The starting design was a 63-residue minibinder set against the PolC-type DNA polymerase III of a Chlamydiota bacterium, possibly just one domain of it.

Target sequence: MSPLHKRPIYYDTETTGLHSKSDHIIELAAYDPVNNRSFSKLINPGVPIPAAASAIHKITDQMVADAASFAEVGREFIDFCDGEIVLIAHNNDGFDRHFLVAEGERAGITWPAWPMVDSLKWARKYRPDLPRHSLQFLRKIYGVAENNAHRALDDVVVLHQVFSAMIDDLSMEKVLELLDAPNRPLSVS

Starting binder sequence: MKLTKEQRTIAMFAIMALAHAIKGGDGFEEVKRLLGYSSDEENDQEAIFEKLSELYDLLEADQ

Computed backbone of the complex, before any changes:
């Protein structure tokens, strides 16, 4: 039984830029380890992708030209995130959540009030002994295989493995303490 | 001061690379300290992303 008391869904986004109010999600990926299901969609942002962003995530205008809009993909994401779930992302509270809120507003989507967990915040709280808490650093600490392919989906698979290893190290008492920490629901403005 | 095309390209990539590092959980505290920010983490991170985005746009618009 999951110590989270809800089914975890790990997600990640790639974007045109840094600012949620003016930039757009161009890739949305998620992994449901309980049901062994994956979600991976490119998204047409309706604007050009800056070359500097493409240099990092390797997503180009040509790759997204025939992709659906966020209005469609966001609703497909809601369908994927069925039942009693918790969304998990690394730096969710500082990045990915803001993009979901902004894109949902632009697309006329009303998000379910999903509880959300920021795995970066959890890692800092559980492993204050480590000098860094980026996903790639934690991957090495927990012996998770290096990802070398599809950007967001590979990252969510790595995130699942890292976060699971971190939870497995915890006693049930310590897991219950972390679950009592405030979670940030998506629908809070 | 005008930058060469090469200098602008490198600067624009460096801004995006720093932002990607902060997204992934690295470099935020260093930049926060350099800028003198002392608010909560979420607000400070958004302010840093906003500043980086503004700088990127200025470099892009500068011929």
């Amino acid at each position: 039984m999951s110590p989270l008391h809800k089914r975890p869904i790990y997600y990640d986004t790639e974007t045109t830029g840094l600012h949620s109010k003016s930039d757009h999600i161009i890739e949305l990926a998620a992994y449901d380890p309980v049901n062994n299901r994956s979600f991976s969609k490119l998204i047409n942002p309706g604007v050009p992708i800056p070359a500097a962003a493409s240099a990092i995530h390797k997503i180009t205008d040509q790759m997204v030209a025939d992709a659906a809009s966020f209005a469609e993909v966001g609703r497909e994401f809601i369908d994927f995130c069925d039942g009693e779930i918790v969304l998990i992302a690394h730096n969710n509270d500082g990045f990915d959540r803001h993009f979901l809120v902004a894109e949902g507003e632009r697309a006329g989507i009303t998000w379910p009030a999903w509880p959300m967990v920021d795995s970066l915040k959890w890692a800092r709280k559980y492993r204050p002994d480590l000098p860094r808490h980026s996903l790639q650093f934690l991957r090495k600490i927990y012996g998770v295989a290096e990802n070398n392919a599809h950007r967001a989906l590979d990252d969510v698979v790595v995130l699942h493995q890292v976060f699971s290893a971190m939870i497995d190290d915890l006693s049930m008492e310590k897991v219950l303490e972390l679950l009592d920490a405030p979670n940030r629901p998506l629908s809070v403005s | 001061m005008k930058l060469t095309k090469e200098q602008r390209t490198i600067a624009m990539f460096a801004i995006m690379a720093l932002a990607h590092a902060i997204k992934g959980g690295d470099g935020f505290e260093e930049v926060k300290r350099l800028l003198g920010y002392s608010s909560d983490e979420e607000n400070d991170q958004e302010a840093i992303f906003e500043k980086l985005s503004e700088l990127y746009d200025l470099l892009e618009a500068d011929q």

It met the target mainly through its first and third helices. Binder F13, M16, A19, H20, F49 and Y56 covered a largely nonpolar surface including target L18, A52, I56 and F95. Binder K23 reached the acidic target residues D12 and E14, while binder D26, E41 and E42 paired with target arginines. All structures and binding effects here are model predictions, and experiments might show otherwise.

When the binder took on K23Q+D26W+L52I, the predicted result was a large loss of binding. The mutant could not be placed reliably on the target. Glutamine lacked the charge for binder K23's salt bridges to target D12 and E14, and tryptophan could not reproduce binder D26's bridge to target R132. Either loss could have mattered, and L52I was not separated from them.

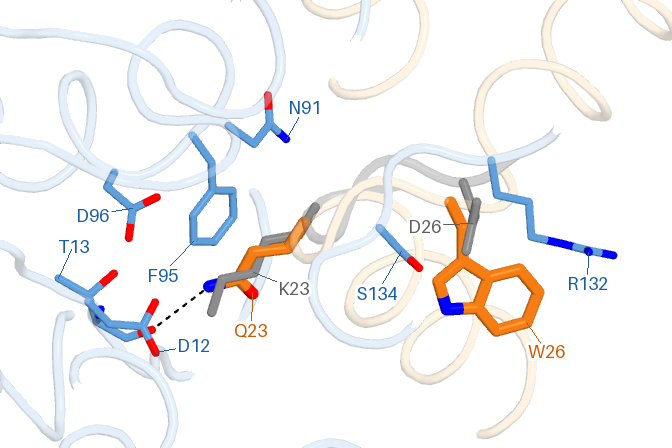
K23Q and D26W with target D12, T13, N91, F95, D96, R132 and S134; in the close-ups, old side chains are gray, new ones orange and target residues blue. In every panel, a dashed line is a polar contact in that particular model; the text counts only contacts that most of the models share.

With F13L+H20S+A47E in place, the target was predicted to be engaged less well than by the starting design. Binder L13 rested on target A52 instead of A55 and I56, and the short serine only grazed I56. Binder position 47 made no lasting contact either way. Binder E46 gained a hydrogen bond to target S20, but binder E42 lost its polar links to target H98 and R184.

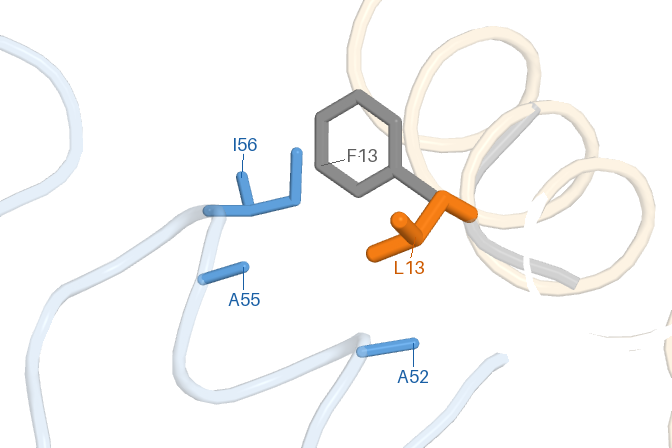
F13L with target A52, A55 and I56.

For E46Q+E50K+L52M, the computed consequence was a gain in binding. All three third-helix positions had only skimmed the target. Now binder Q46 lay against target H98 and hydrogen-bonded to the backbone of G94, as an amide can and a carboxylate cannot with a carbonyl. Binder K50 met target H19, and the longer M52 reached target L18. No substitution could be credited alone, and all were carried forward as the best design so far.

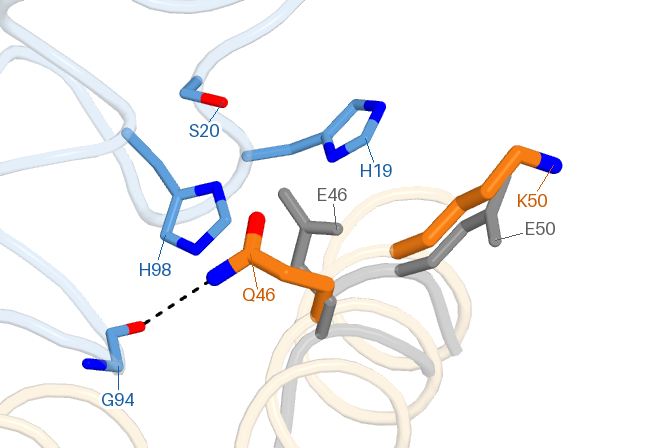
E46Q and E50K with target H19, S20, G94 and H98.

Introducing A19N gave a steep decline in predicted binding. Asparagine touched target L18 just as alanine had, so the contacts did not explain the result. A larger, polar side chain may have fitted poorly against that leucine.

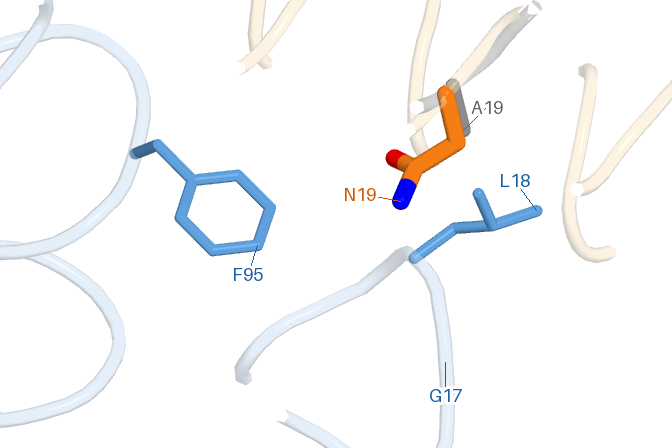
A19N with target G17, L18 and F95.

I22L likely disfavored complex formation. The binder's backbone at this first-helix position kept its hydrogen bond to target N91. However, binder M16 lost touch with target P50, and a backbone hydrogen bond between binder G24 and target L135 disappeared. The altered branching may have shifted how the helix sat.

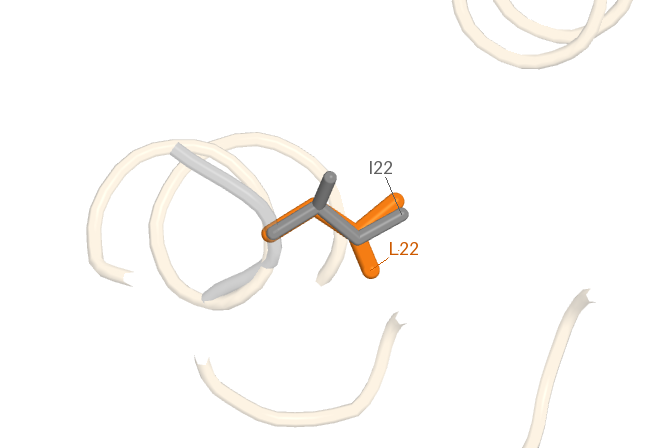
I22L, with no target residue near enough to be drawn.

Once the binder took on A19G, the modelled result was an improvement in binding. Glycine only brushed target L18, and binder M16 lost its contact with target P50, so added contact was not the reason. Removing the methyl group may have eased crowding against L18. The substitution joined the best design so far.

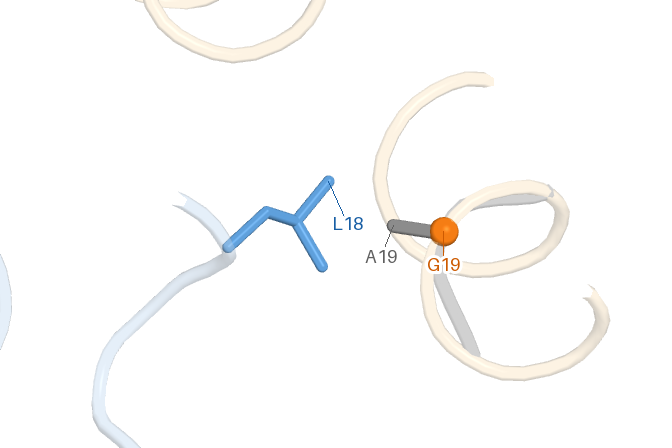
A19G with target L18.

With H20S+G24D+Q45E in place, predicted engagement was poorer than for the best design so far. Binder S20 drew back from target I56, and D24 lacked the backbone hydrogen bond to target L135. Binder E45 kept glutamine's contacts with target N91 and G94, but binder E42 now sat close to the like-charged target D93. Extra negative charge may have been unwelcome there.

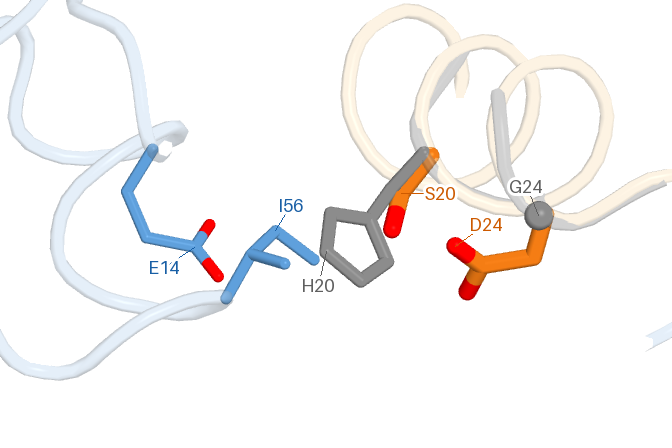
G24D and H20S with target E14 and I56.

For Y56F, the computed effect on binding was essentially nil. Phenylalanine lay against target P50 and A52 as tyrosine had, although binder M16 lost contact with target L18. The ring apparently served this nonpolar spot without its hydroxyl. The best design so far kept tyrosine.

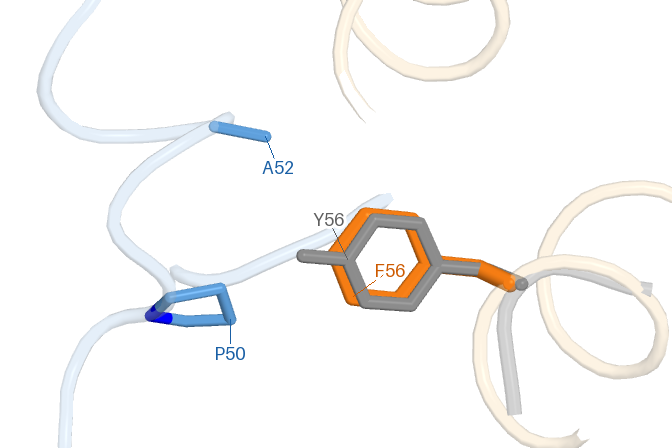
Y56F with target P50 and A52.

Introducing G19F brought a sharp drop in predicted binding. The ring pressed against target G17, L18 and F95, while binder M16 lost its contact with G17. More contact did not help. Taken with asparagine's decline and glycine's gain over alanine, this suggested very little room at binder position 19.

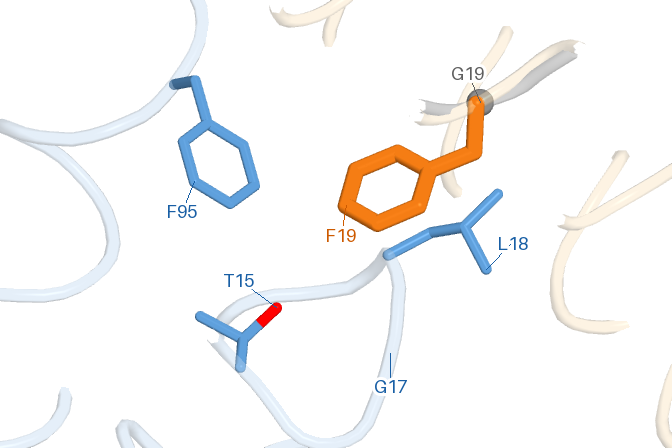
G19F with target T15, G17, L18 and F95.

H20S alone likely left complex formation unaffected. Histidine had leaned on target I56, whereas serine just grazed I56 and L18, and binder M16 again lost L18. The histidine contact seemed to contribute little, making H20S an unlikely sole cause of the earlier declines. It was not carried forward.

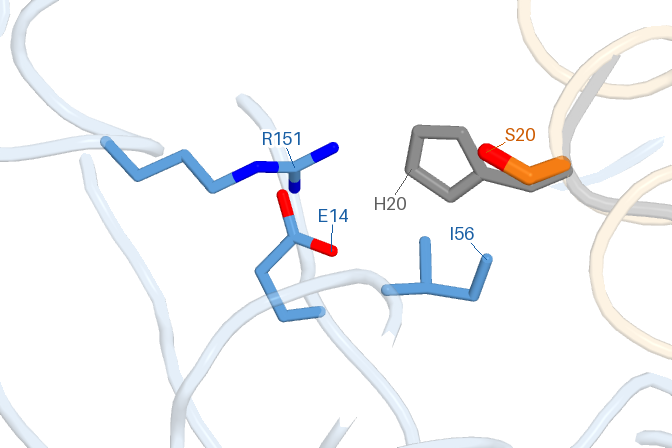
H20S with target E14, I56 and R151.

When the binder took on I22Q+E42D+Q46L, the predicted result was far weaker binding. Binder position 22 lost its backbone hydrogen bond to target N91. Binder E42 had bridged to target R97 and R184 and hydrogen-bonded to H98; the shorter aspartate paired with target K121 instead and lay near the acidic D93. Binder L46 still touched target H98 but could not hydrogen-bond to G94. Any of these losses could have contributed.

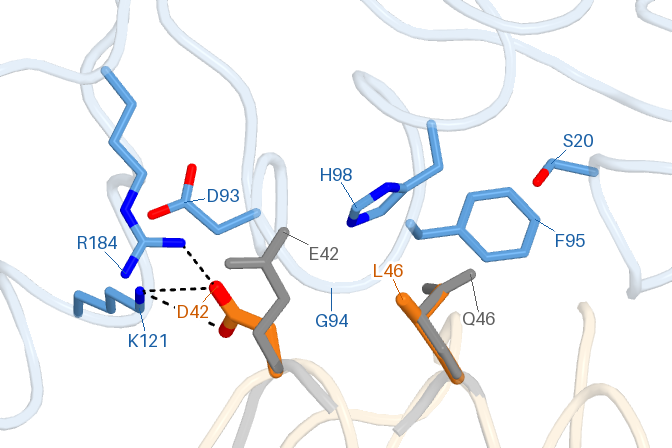
E42D and Q46L with target S20, D93, G94, F95, H98, K121 and R184.

With H20S+G24D+F49N in place, the target was predicted to be engaged about as well as by the best design so far, which was retained. Binder S20 again made only slight contact, and D24 this time kept the backbone bond to target L135. Binder N49 held target L18 but lost F95, while binder K23 gained a salt bridge to target D96, perhaps in compensation. The comparison cast suspicion on Q45E in the earlier H20S+G24D+Q45E mutant, without isolating it.

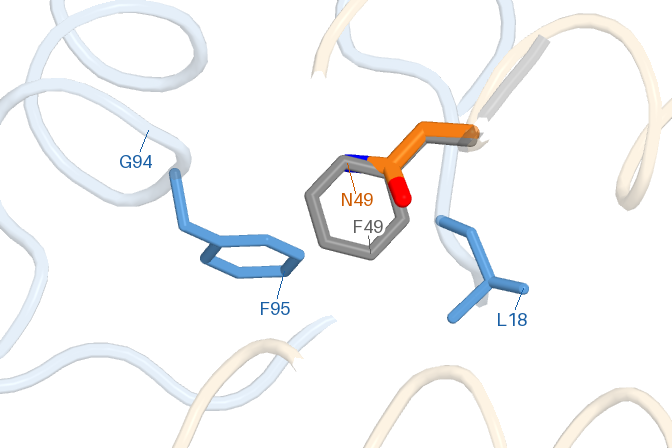
F49N with target L18, G94 and F95.

For I15Y+I22Q+Q45R, the computed consequence was a heavy loss of binding. No dependable bound arrangement emerged, so new contacts could not be read. Binder I15 had only skimmed target L18, while the I22 backbone and Q45 had both hydrogen-bonded to target N91. Disturbing that pair, or adding bulk near L18, might have unseated the binder.

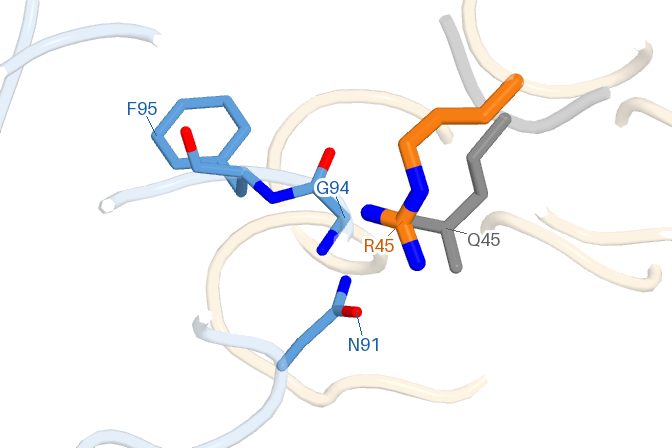
Q45R, with the mutant laid onto the earlier design's pose, beside target N91, G94 and F95.

Introducing F13L alone produced no real shift in predicted binding, and it was not kept. As before, leucine traded target A55 and I56 for A52, so a smaller nonpolar side chain seemed adequate. The decline with F13L+H20S+A47E may therefore have come from A47E or from the combination, although the binder had changed since then.

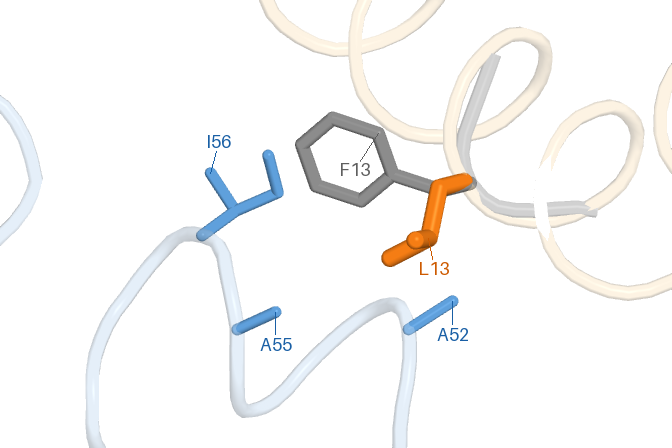
F13L with target A52, A55 and I56.

E41D likely made no appreciable difference to complex formation. The shorter acid lost the salt bridge to target R124 and found no other steady partner. That bridge apparently added little, as is common for ion pairs exposed to water. The best design so far kept glutamate.

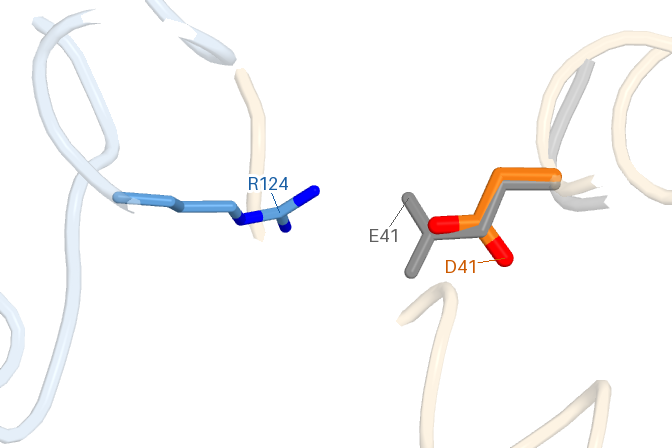
E41D with target R124.

When the binder took on G24D alone, modelled binding stayed about the same. The hydrogen bond to target L135 survived, consistent with a backbone interaction that did not require glycine. Aspartate added no new contact and was not carried forward.

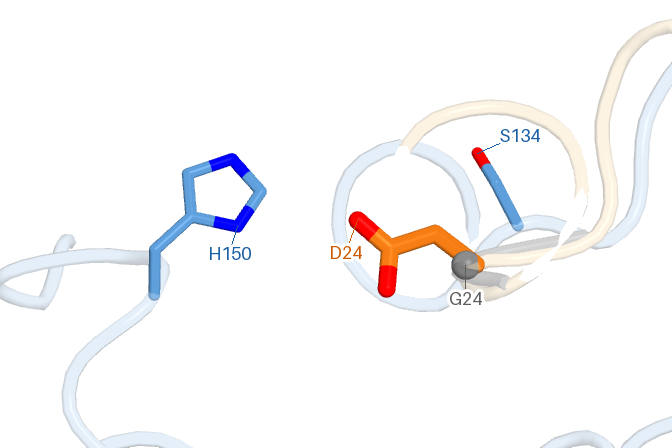
G24D with target S134 and H150.

With G25T+E42D+Q45R in place, predicted engagement was far worse than for the best design so far. Binder T25, in the loop, settled against target S134. Binder D42 again exchanged target R97 and R184 for K121, close to the acidic D93. Binder R45 lost the hydrogen bond to target N91 and brought positive charge near target R124. The backbone bonds from binder I22 and G24 to target N91 and L135 also vanished. E42D and Q45R had each appeared in another steep decline, but neither was tested alone.

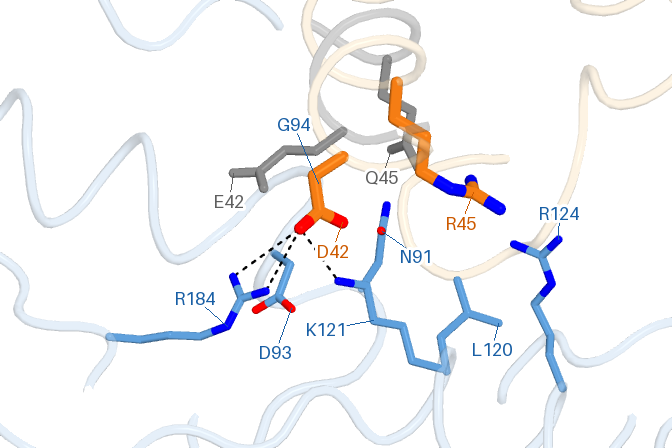
E42D and Q45R with target N91, D93, G94, L120, K121, R124 and R184.

The best design overall carried A19G+E46Q+E50K+L52M. It was predicted to bind far better than the starting design, with a confidently modelled interface.

Final binder sequence: MKLTKEQRTIAMFAIMALGHAIKGGDGFEEVKRLLGYSSDEENDQQAIFKKMSELYDLLEADQ

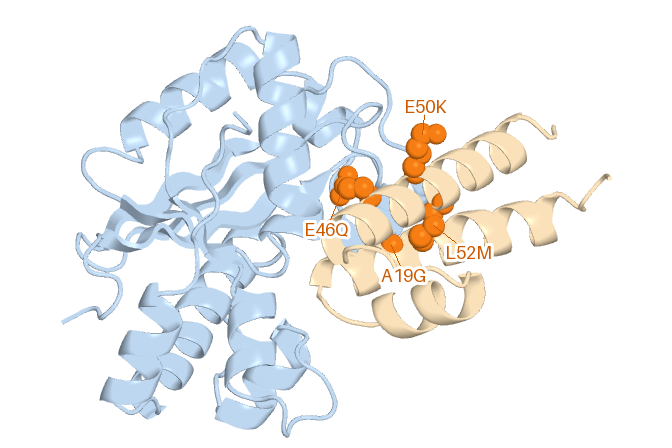
The whole final complex, with the target pale blue, the binder pale orange and side chains that differ from the start as orange spheres.

On this target, the predictions favored nonpolar cover around target L18, P50, A52 and I56, supplied by binder F13, M16, F49, M52 and Y56. The clearest preference was for glycine at binder position 19, facing L18, where asparagine and phenylalanine were both heavily penalized. Along the third helix, they favored binder Q46, K50 and M52 as a set, offering an amide to the target G94 backbone and long side chains to target H19 and L18. At binder position 22, isoleucine was preferred to leucine.

The polar core appeared to need a positive side chain at binder position 23 for target D12 and E14, a long acid at 42 for target R97, H98 and R184, and a neutral amide at 45 for target N91. Those readings, like the value of binder D26 beside target S134, rested on combined substitutions and were less certain. Binder positions 13, 20, 24, 41 and 56 each tolerated the single substitution tried, as did 49 in combination. Overall, the predictions argued against adding bulk at binder position 19 and, more tentatively, against removing the charge at 23, shortening the acid at 42 or placing either charge at 45.